The target is a bacterial DUF4382 domain-containing protein.

Target sequence: MKKTILALAAVFLLLPSGCSTKSSANFELYLTDAPAHNIQHVYVTIDAIYLRNEDRQTWTDNILTEPKTIDLIPLRGREERLAALELPPGTYSGLKLVISRVEIVTSERTFTITLNPPLTITIPCQFTVTGQTSVKMTLDFDAERSLLWNGMNYNFAPFIIVKNVVHSR

Starting binder sequence: MTKEQKELKQLLKFAIEDGGDPKGYVIDARFILFASKDIEEVRSVFEKILKNFPDKKEELIKLFNIFVEEFKNQ

Co-folded model of the target and the binder:
């Protein structure tokens, strides 16, 4: 049985020593973004991520060890890993993201949106973890579509899709 | 059943079971609307979500109508 956790990350694919690395992680969550115009940075603070275990009909504990602030703009054409963990084998049917803050930097100004209470986005998805497989899920967080200009300020309505789910042995 | 129809059905299930913040479920319906391009199917699921949040009805309808107009104008 071959475990290639570093081969699943873009950085590891450039490293020669990946075959000797072992990992207990069987699920990895990555984030990417679509193209945006006239915006220099979009910082999003994610407080929590939960997965729906369909067999147990429960949400997992928060899979983040701490809140993460991510700039969506440099992710165009790239991926950043949000989480890697061992999940119980089973069928999973959803993902929750809890977002508390957005900071938008343009050439003219910075806009800050604090979400109180934090905004929970629930994304239907489908994947299966077995004792023999691992899963890589990639979310596409479309920064430009997530921001709605009203003539004075931005409103934030996250536009997030499951870009792909890859099952591997 | 299409992928989008399955996603709408699952979204409705989560909205009924979890109860949480109904604004998030309307935002979730937005990206399914853009993928499915079927306004009336998404509206029917949205209306079922509203039944679970009667005290938020006006707010949620206003938000959903903004997304429908956005979709029509793209």
């Amino acid at each position: 049985m071959k475990k290639t956790i570093l081969a699943l990350a873009a950085v590891f694919l450039l490293l020669p020593s990946g075959c000797s690395t072992k990992s207990s992680a069987n699920f990895e969550l990555y984030l990417t973004d679509a193209p945006a115009h006239n915006i220099q940075h979009v910082y999003v603070t994610i407080d929590a991520i939960y997965l729906r275990n369909e067999d147990r009909q429960t949400w997992t504990d928060n899979i983040l060890t701490e809140p993460k602030t991510i700039d969506l703009i440099p992710l165009r054409g790239r991926e950043e890993r949000l989480a890697a963990l061992e999940l119980p084998p089973g069928t999973y049917s959803g993902l929750k993201l809890v977002i508390s803050r957005v900071e938008i930097v343009t050439s003219e100004r910075t806009f800050t949106i604090t979400l109180n209470p934090p905004l929970t986005i629930t994304i239907p998805c489908q994947f299966t973890v077995t004792g023999q497989t691992s899963v890589k899920m990639t979310l596409d967080f479309d920064a430009e579509r997530s921001l709605l200009w009203n003539g004075m300020n931005y409103n934030f309505a996250p536009f997030i899709i499951v870009k792909n789910v890859v099952h591997s042995r | 059943m299409t992928k989008e129809q399955k996603e709408l059905k699952q979204l409705l299930k989560f909205a009924i079971e979890d109860g949480g913040d109904p604004k998030g479920y309307v935002i979730d319906a937005r990206f399914i609307l853009f993928a499915s391009k079927d306004i009336e199917e998404v509206r029917s699921v949205f209306e079922k979500i509203l039944k679970n949040f009667p005290d938020k009805k006006e707010e949620l309808i206003k938000l959903f109508n903004i997304f429908v107009e956005e979709f029509k104008n793209q």

All structures and binding outcomes described here are computed predictions, not measurements.

The first step, F14L + D28N + F67I, ranks far worse than the starting design. On binder helix 1, leucine at 14 keeps the target's R52, W59 and T122 but no longer reaches G94. On helix 2, N28 retains the hydrogen bond to the target's T122 backbone while losing I121, and on helix 4, I67 gives up the target's A157. Thinner packing may explain the loss, though no single edit can be blamed.

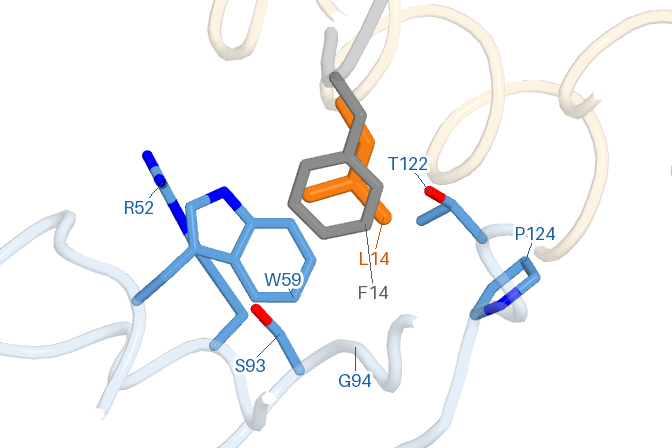
F14L, with the old side chain in gray, the new one in orange and target residues R52, W59, S93, G94, T122 and P124 in blue. The close-ups each come from a single predicted structure, whose polar contacts are dashed; only those that persist from model to model count as bonds in the text.

With L11V, in helix 1, predicted affinity decreases. Leucine only grazes the target's T122 and P124, whereas valine rests against P124 alone. The contacts do not clearly account for the decline, and the starting design remains the running best.

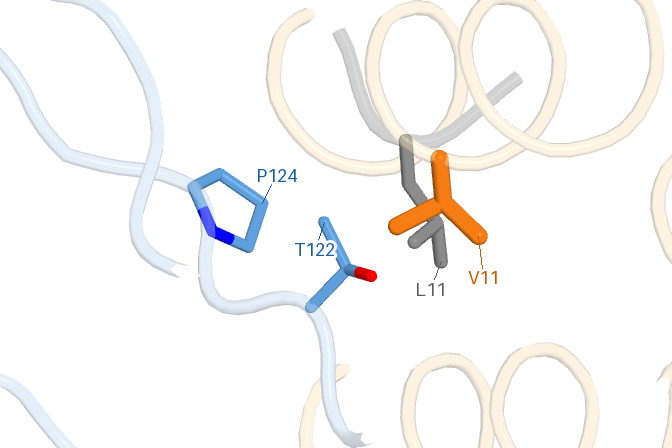
L11V beside target residues T122 and P124.

G24L, in helix 2, ranks far worse. The glycine lies near the target's L119, T120 and I121. Leucine presses against L119 and T120, but binder I27 loses target L119 and A157, and binder D28 loses target I121. The added bulk probably keeps the helix from settling against the target strand.

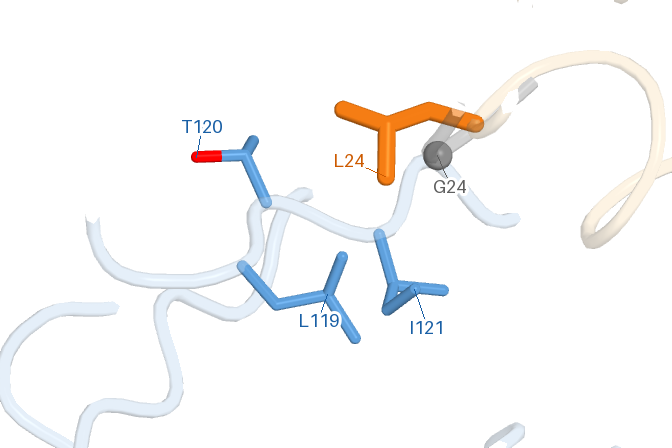
G24L beside target residues L119, T120 and I121.

E7Q, in helix 1, increases predicted affinity and becomes the running best. Glutamine keeps the glutamate's contact with the target's P124 and adds a hydrogen bond to its backbone. An amide can donate to a carbonyl oxygen as a carboxylate cannot, a plausible source of the gain. Binder R30 also comes to lie against target F159.

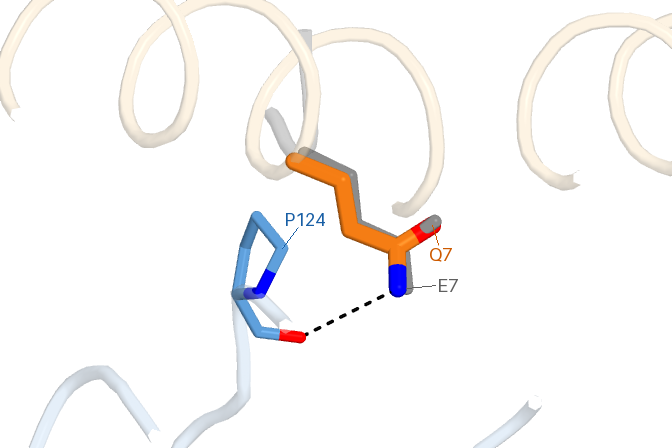
E7Q beside target residue P124.

Y25F, in helix 2, ranks worse. The tyrosine leans on the target's T122, but phenylalanine makes no lasting contact, and binder D18 stops resting against target W59. Since only a hydroxyl is removed, that group may help position the ring and its neighbours.

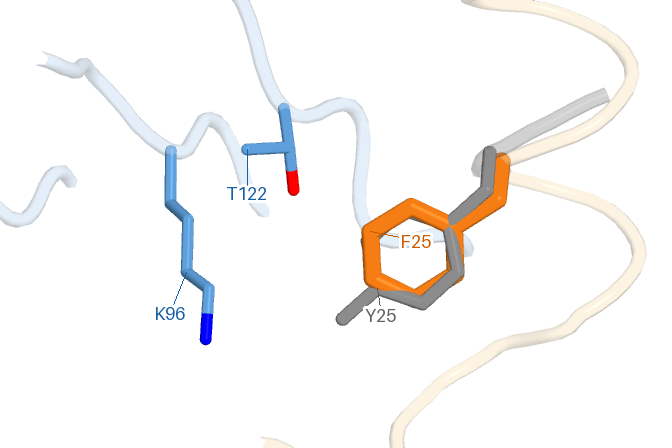
Y25F with target residues K96 and T122.

Predicted affinity is essentially unchanged by D18E, in helix 1, and the edit is not kept. Both acids lie against the target's W59, hydrogen-bond to it and form a salt bridge with K96. The longer glutamate also reaches target R52, but binder E17 loses its own bridge to that arginine, so one pairing seems simply to replace another.

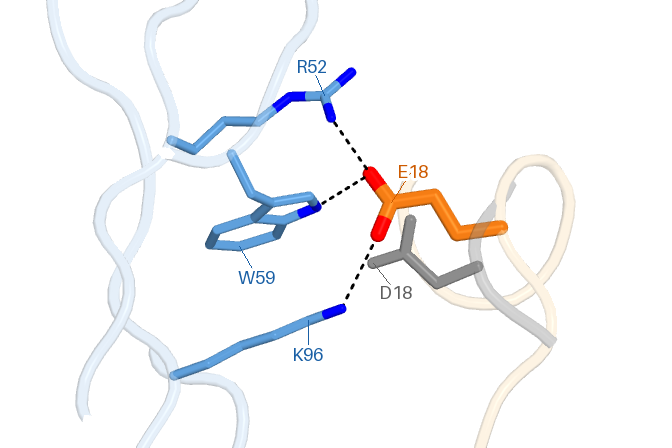
D18E among target residues R52, W59 and K96.

Q7A ranks far worse than the running best. Alanine can neither supply the glutamine's hydrogen bond to the target's P124 backbone nor cover as much of the proline. The complex is no longer modelled reliably, so new contacts cannot be read, but the result suggests that position 7 needs a longer side chain.

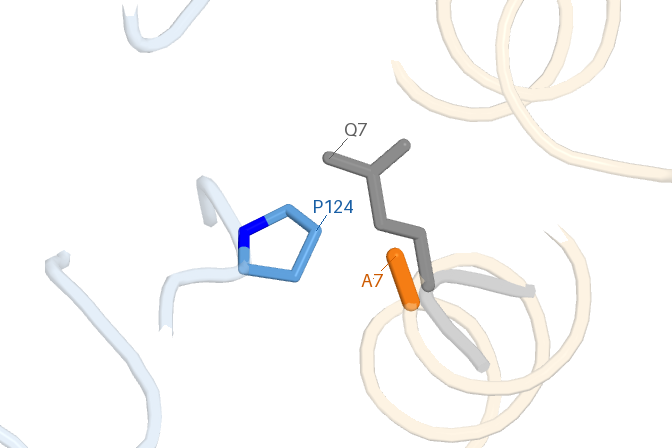
Q7A with target residue P124.

L11M brings a large decrease in predicted affinity. Methionine only brushes the target's P124 and loses the leucine's faint contact with T122. Binder K13 also loses its hydrogen bond to target Q57, and binder R30 leaves target F159. As both valine and methionine fare worse, leucine's shape may help seat helix 1 despite its slight direct contact.

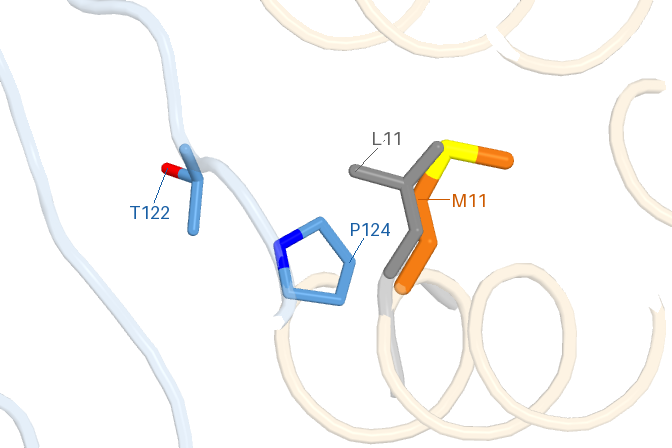
L11M near target residues T122 and P124.

The combination D18R + D28N + F67M ranks far worse and yields no trustworthy binding arrangement. In the running best, D18 engages the target's W59 and K96, D28 its I121 and T122, and F67 its A157. Arginine at 18 could be repelled by target K96 and R52, but the edits cannot be separated. Positions 28 and 67 were also altered in the first step, with a similar result.

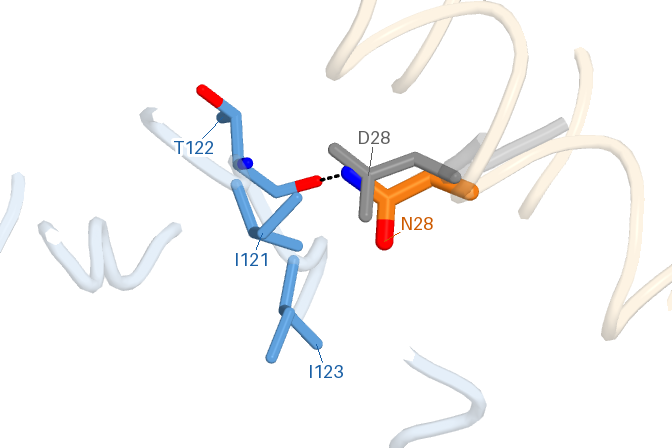
D28N with target residues I121, T122 and I123.

With K23R + F31T + S44A, predicted affinity increases greatly, and all three edits pass into the running best. In helix 2, the lysine at 23 only skims the target's L119, whereas arginine lies against it and hydrogen-bonds to the P117 backbone. Threonine at 31 keeps target F159 but gives up the phenylalanine's contact with I161, and binder R30 moves off F159. Position 44, in helix 3, has no persistent target contact either way, though alanine generally favors a helix. A new hydrogen bond, less crowding or a steadier fold could each contribute, and none is isolated here.

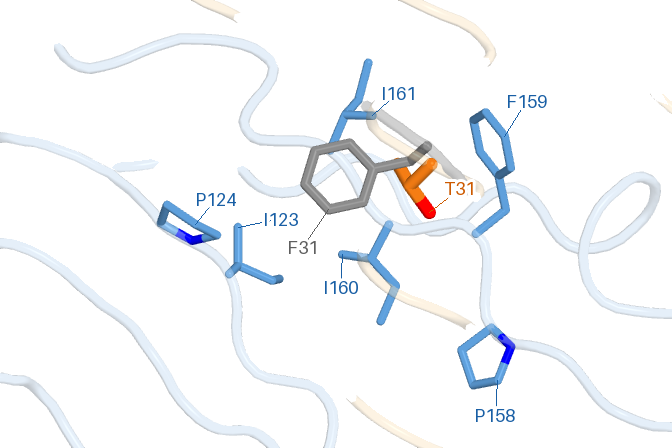
F31T with target residues I123, P124, P158, F159, I160 and I161.

I61E, in helix 4, ranks level with the running best and is not adopted. Neither side chain engages the target, which probably explains why exchanging a hydrophobic residue for a charged one matters so little.

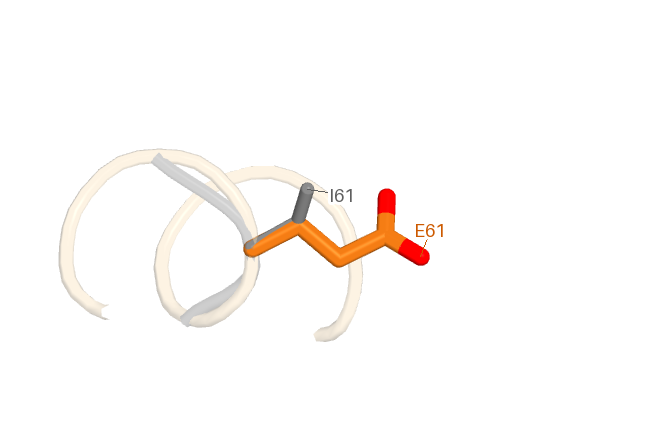
I61E, with no target residue close enough to be drawn.

I27M, in helix 2, also leaves predicted affinity about the same and is set aside. Methionine keeps the target's I121, A157 and P158 but loses L119. Binder D21 gains a hydrogen bond to the target's T120 backbone, while binder D18 loses its salt bridge to target K96. These shifts may offset one another, with either nonpolar side chain suiting the hydrophobic patch.

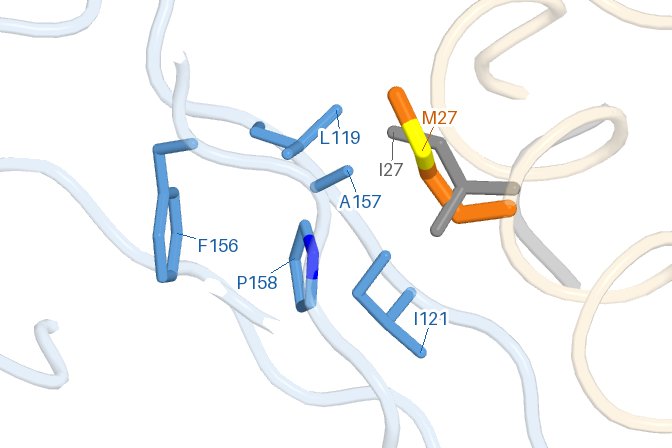
I27M among target residues L119, I121, F156, A157 and P158.

R23L makes no appreciable difference to the ranking, so arginine stays. Leucine preserves the contact with the target's L119 but cannot hydrogen-bond to P117. Meanwhile, binder Q7 recovers its intermittent bond to the target's P124 backbone, and binder L11 settles against target T122 and P124. The arginine's hydrogen bond therefore looks dispensable, and is unlikely by itself to explain the earlier gain.

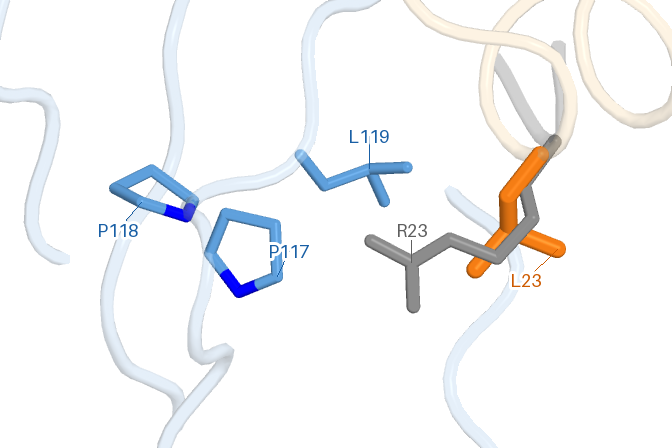
R23L beside target residues P117, P118 and L119.

Predicted affinity decreases sharply with D21Y, in the loop between helices 1 and 2. Aspartate lightly touches the target's P118 and L119, whereas tyrosine finds no stable partner. Binder D18 loses target W59, and binder R23 shifts its hydrogen bond from the target's P117 backbone to that of F156. The large ring may disturb the loop or the way the binder sits.

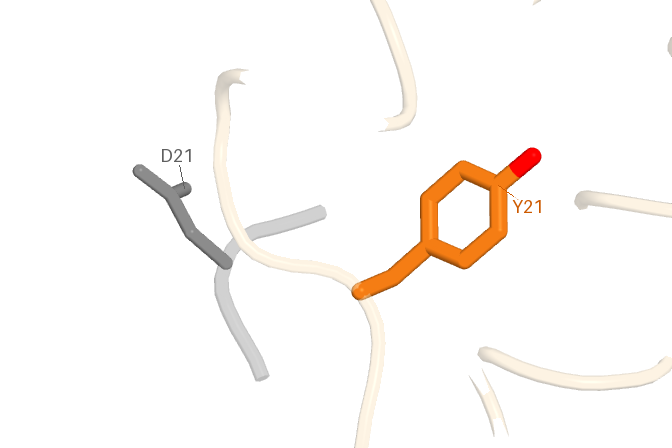
D21Y, with the old binder laid onto the new pose and no target residue close enough to be drawn.

D21T ranks about the same as the running best and is not carried forward. Threonine stays in light contact with the target from P117 to T120. Binder D18 again loses target W59, and binder R23 its bond to target P117, so those losses alone cannot explain the tyrosine result. Small size appears to matter more than charge at 21.

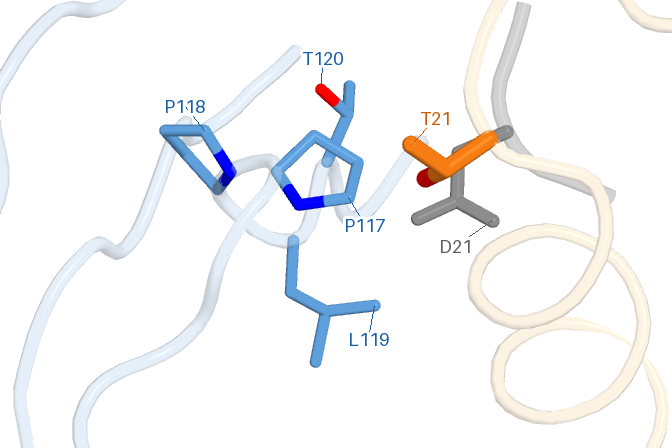
D21T near target residues P117, P118, L119 and T120.

Q10K + I27Y + F34Y leaves predicted affinity roughly where it was. In helix 1, K10 keeps the target's P124 and adds hydrogen bonds to Q126 and the C125 backbone. Y27 retains the isoleucine's partners and bonds to the target's F156 backbone, while Y34, in helix 2, meets target R145 and F159 as phenylalanine does. However, binder D18 loses its packing against target W59 and its bridge to K96, and binder D28 loses target I121. The gains and losses may cancel, and the edits are not retained.

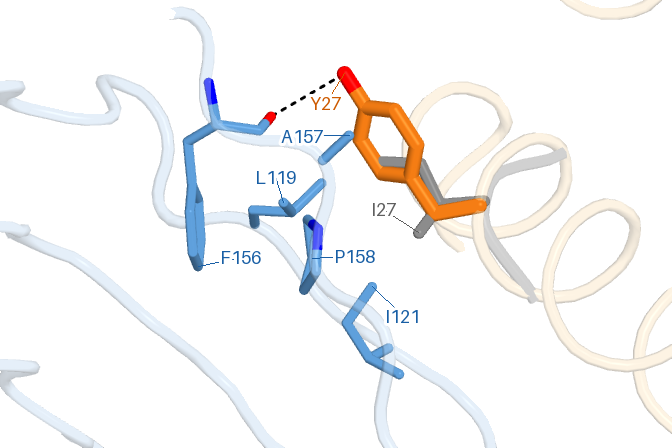
I27Y among target residues L119, I121, F156, A157 and P158.

The best design overall carries E7Q + K23R + F31T + S44A. It ranks far better than the starting design, and its interface is predicted with confidence.

Final binder sequence: MTKEQKQLKQLLKFAIEDGGDPRGYVIDARTILFASKDIEEVRAVFEKILKNFPDKKEELIKLFNIFVEEFKNQ

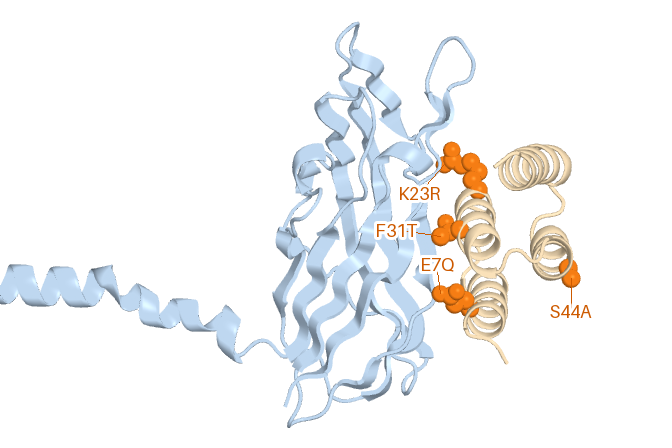
The final complex, with the target in pale blue, the binder in pale orange and the side chains that differ from the start as orange spheres.

Against this target, the predictions favor an interface carried mainly by binder helices 1 and 2. On helix 1, they favor glutamine at 7 beside the target's P124, leucine at 11 and an acid at 18 facing target W59 and K96. The best design also keeps F14 against target R52 and W59, with K13 and E17 paired to target E54 and R52, although none of these was tested alone.

On helix 2, the predictions favor glycine at 24, tyrosine at 25, a side chain at 23 able to lie along target L119, and a largely hydrophobic residue at 27 against target I121, A157 and P158. Binder D28 and R30 hydrogen-bond to the target backbone, T31 and F34 cover target F159, and F67 on helix 4 meets target A157. The predictions disfavor bulk at 21 or 24, alanine at 7, valine or methionine at 11, and phenylalanine at 25. Leucine at 14, arginine at 18, asparagine at 28 and replacements for F67 also merit caution, though they fared badly only in combination.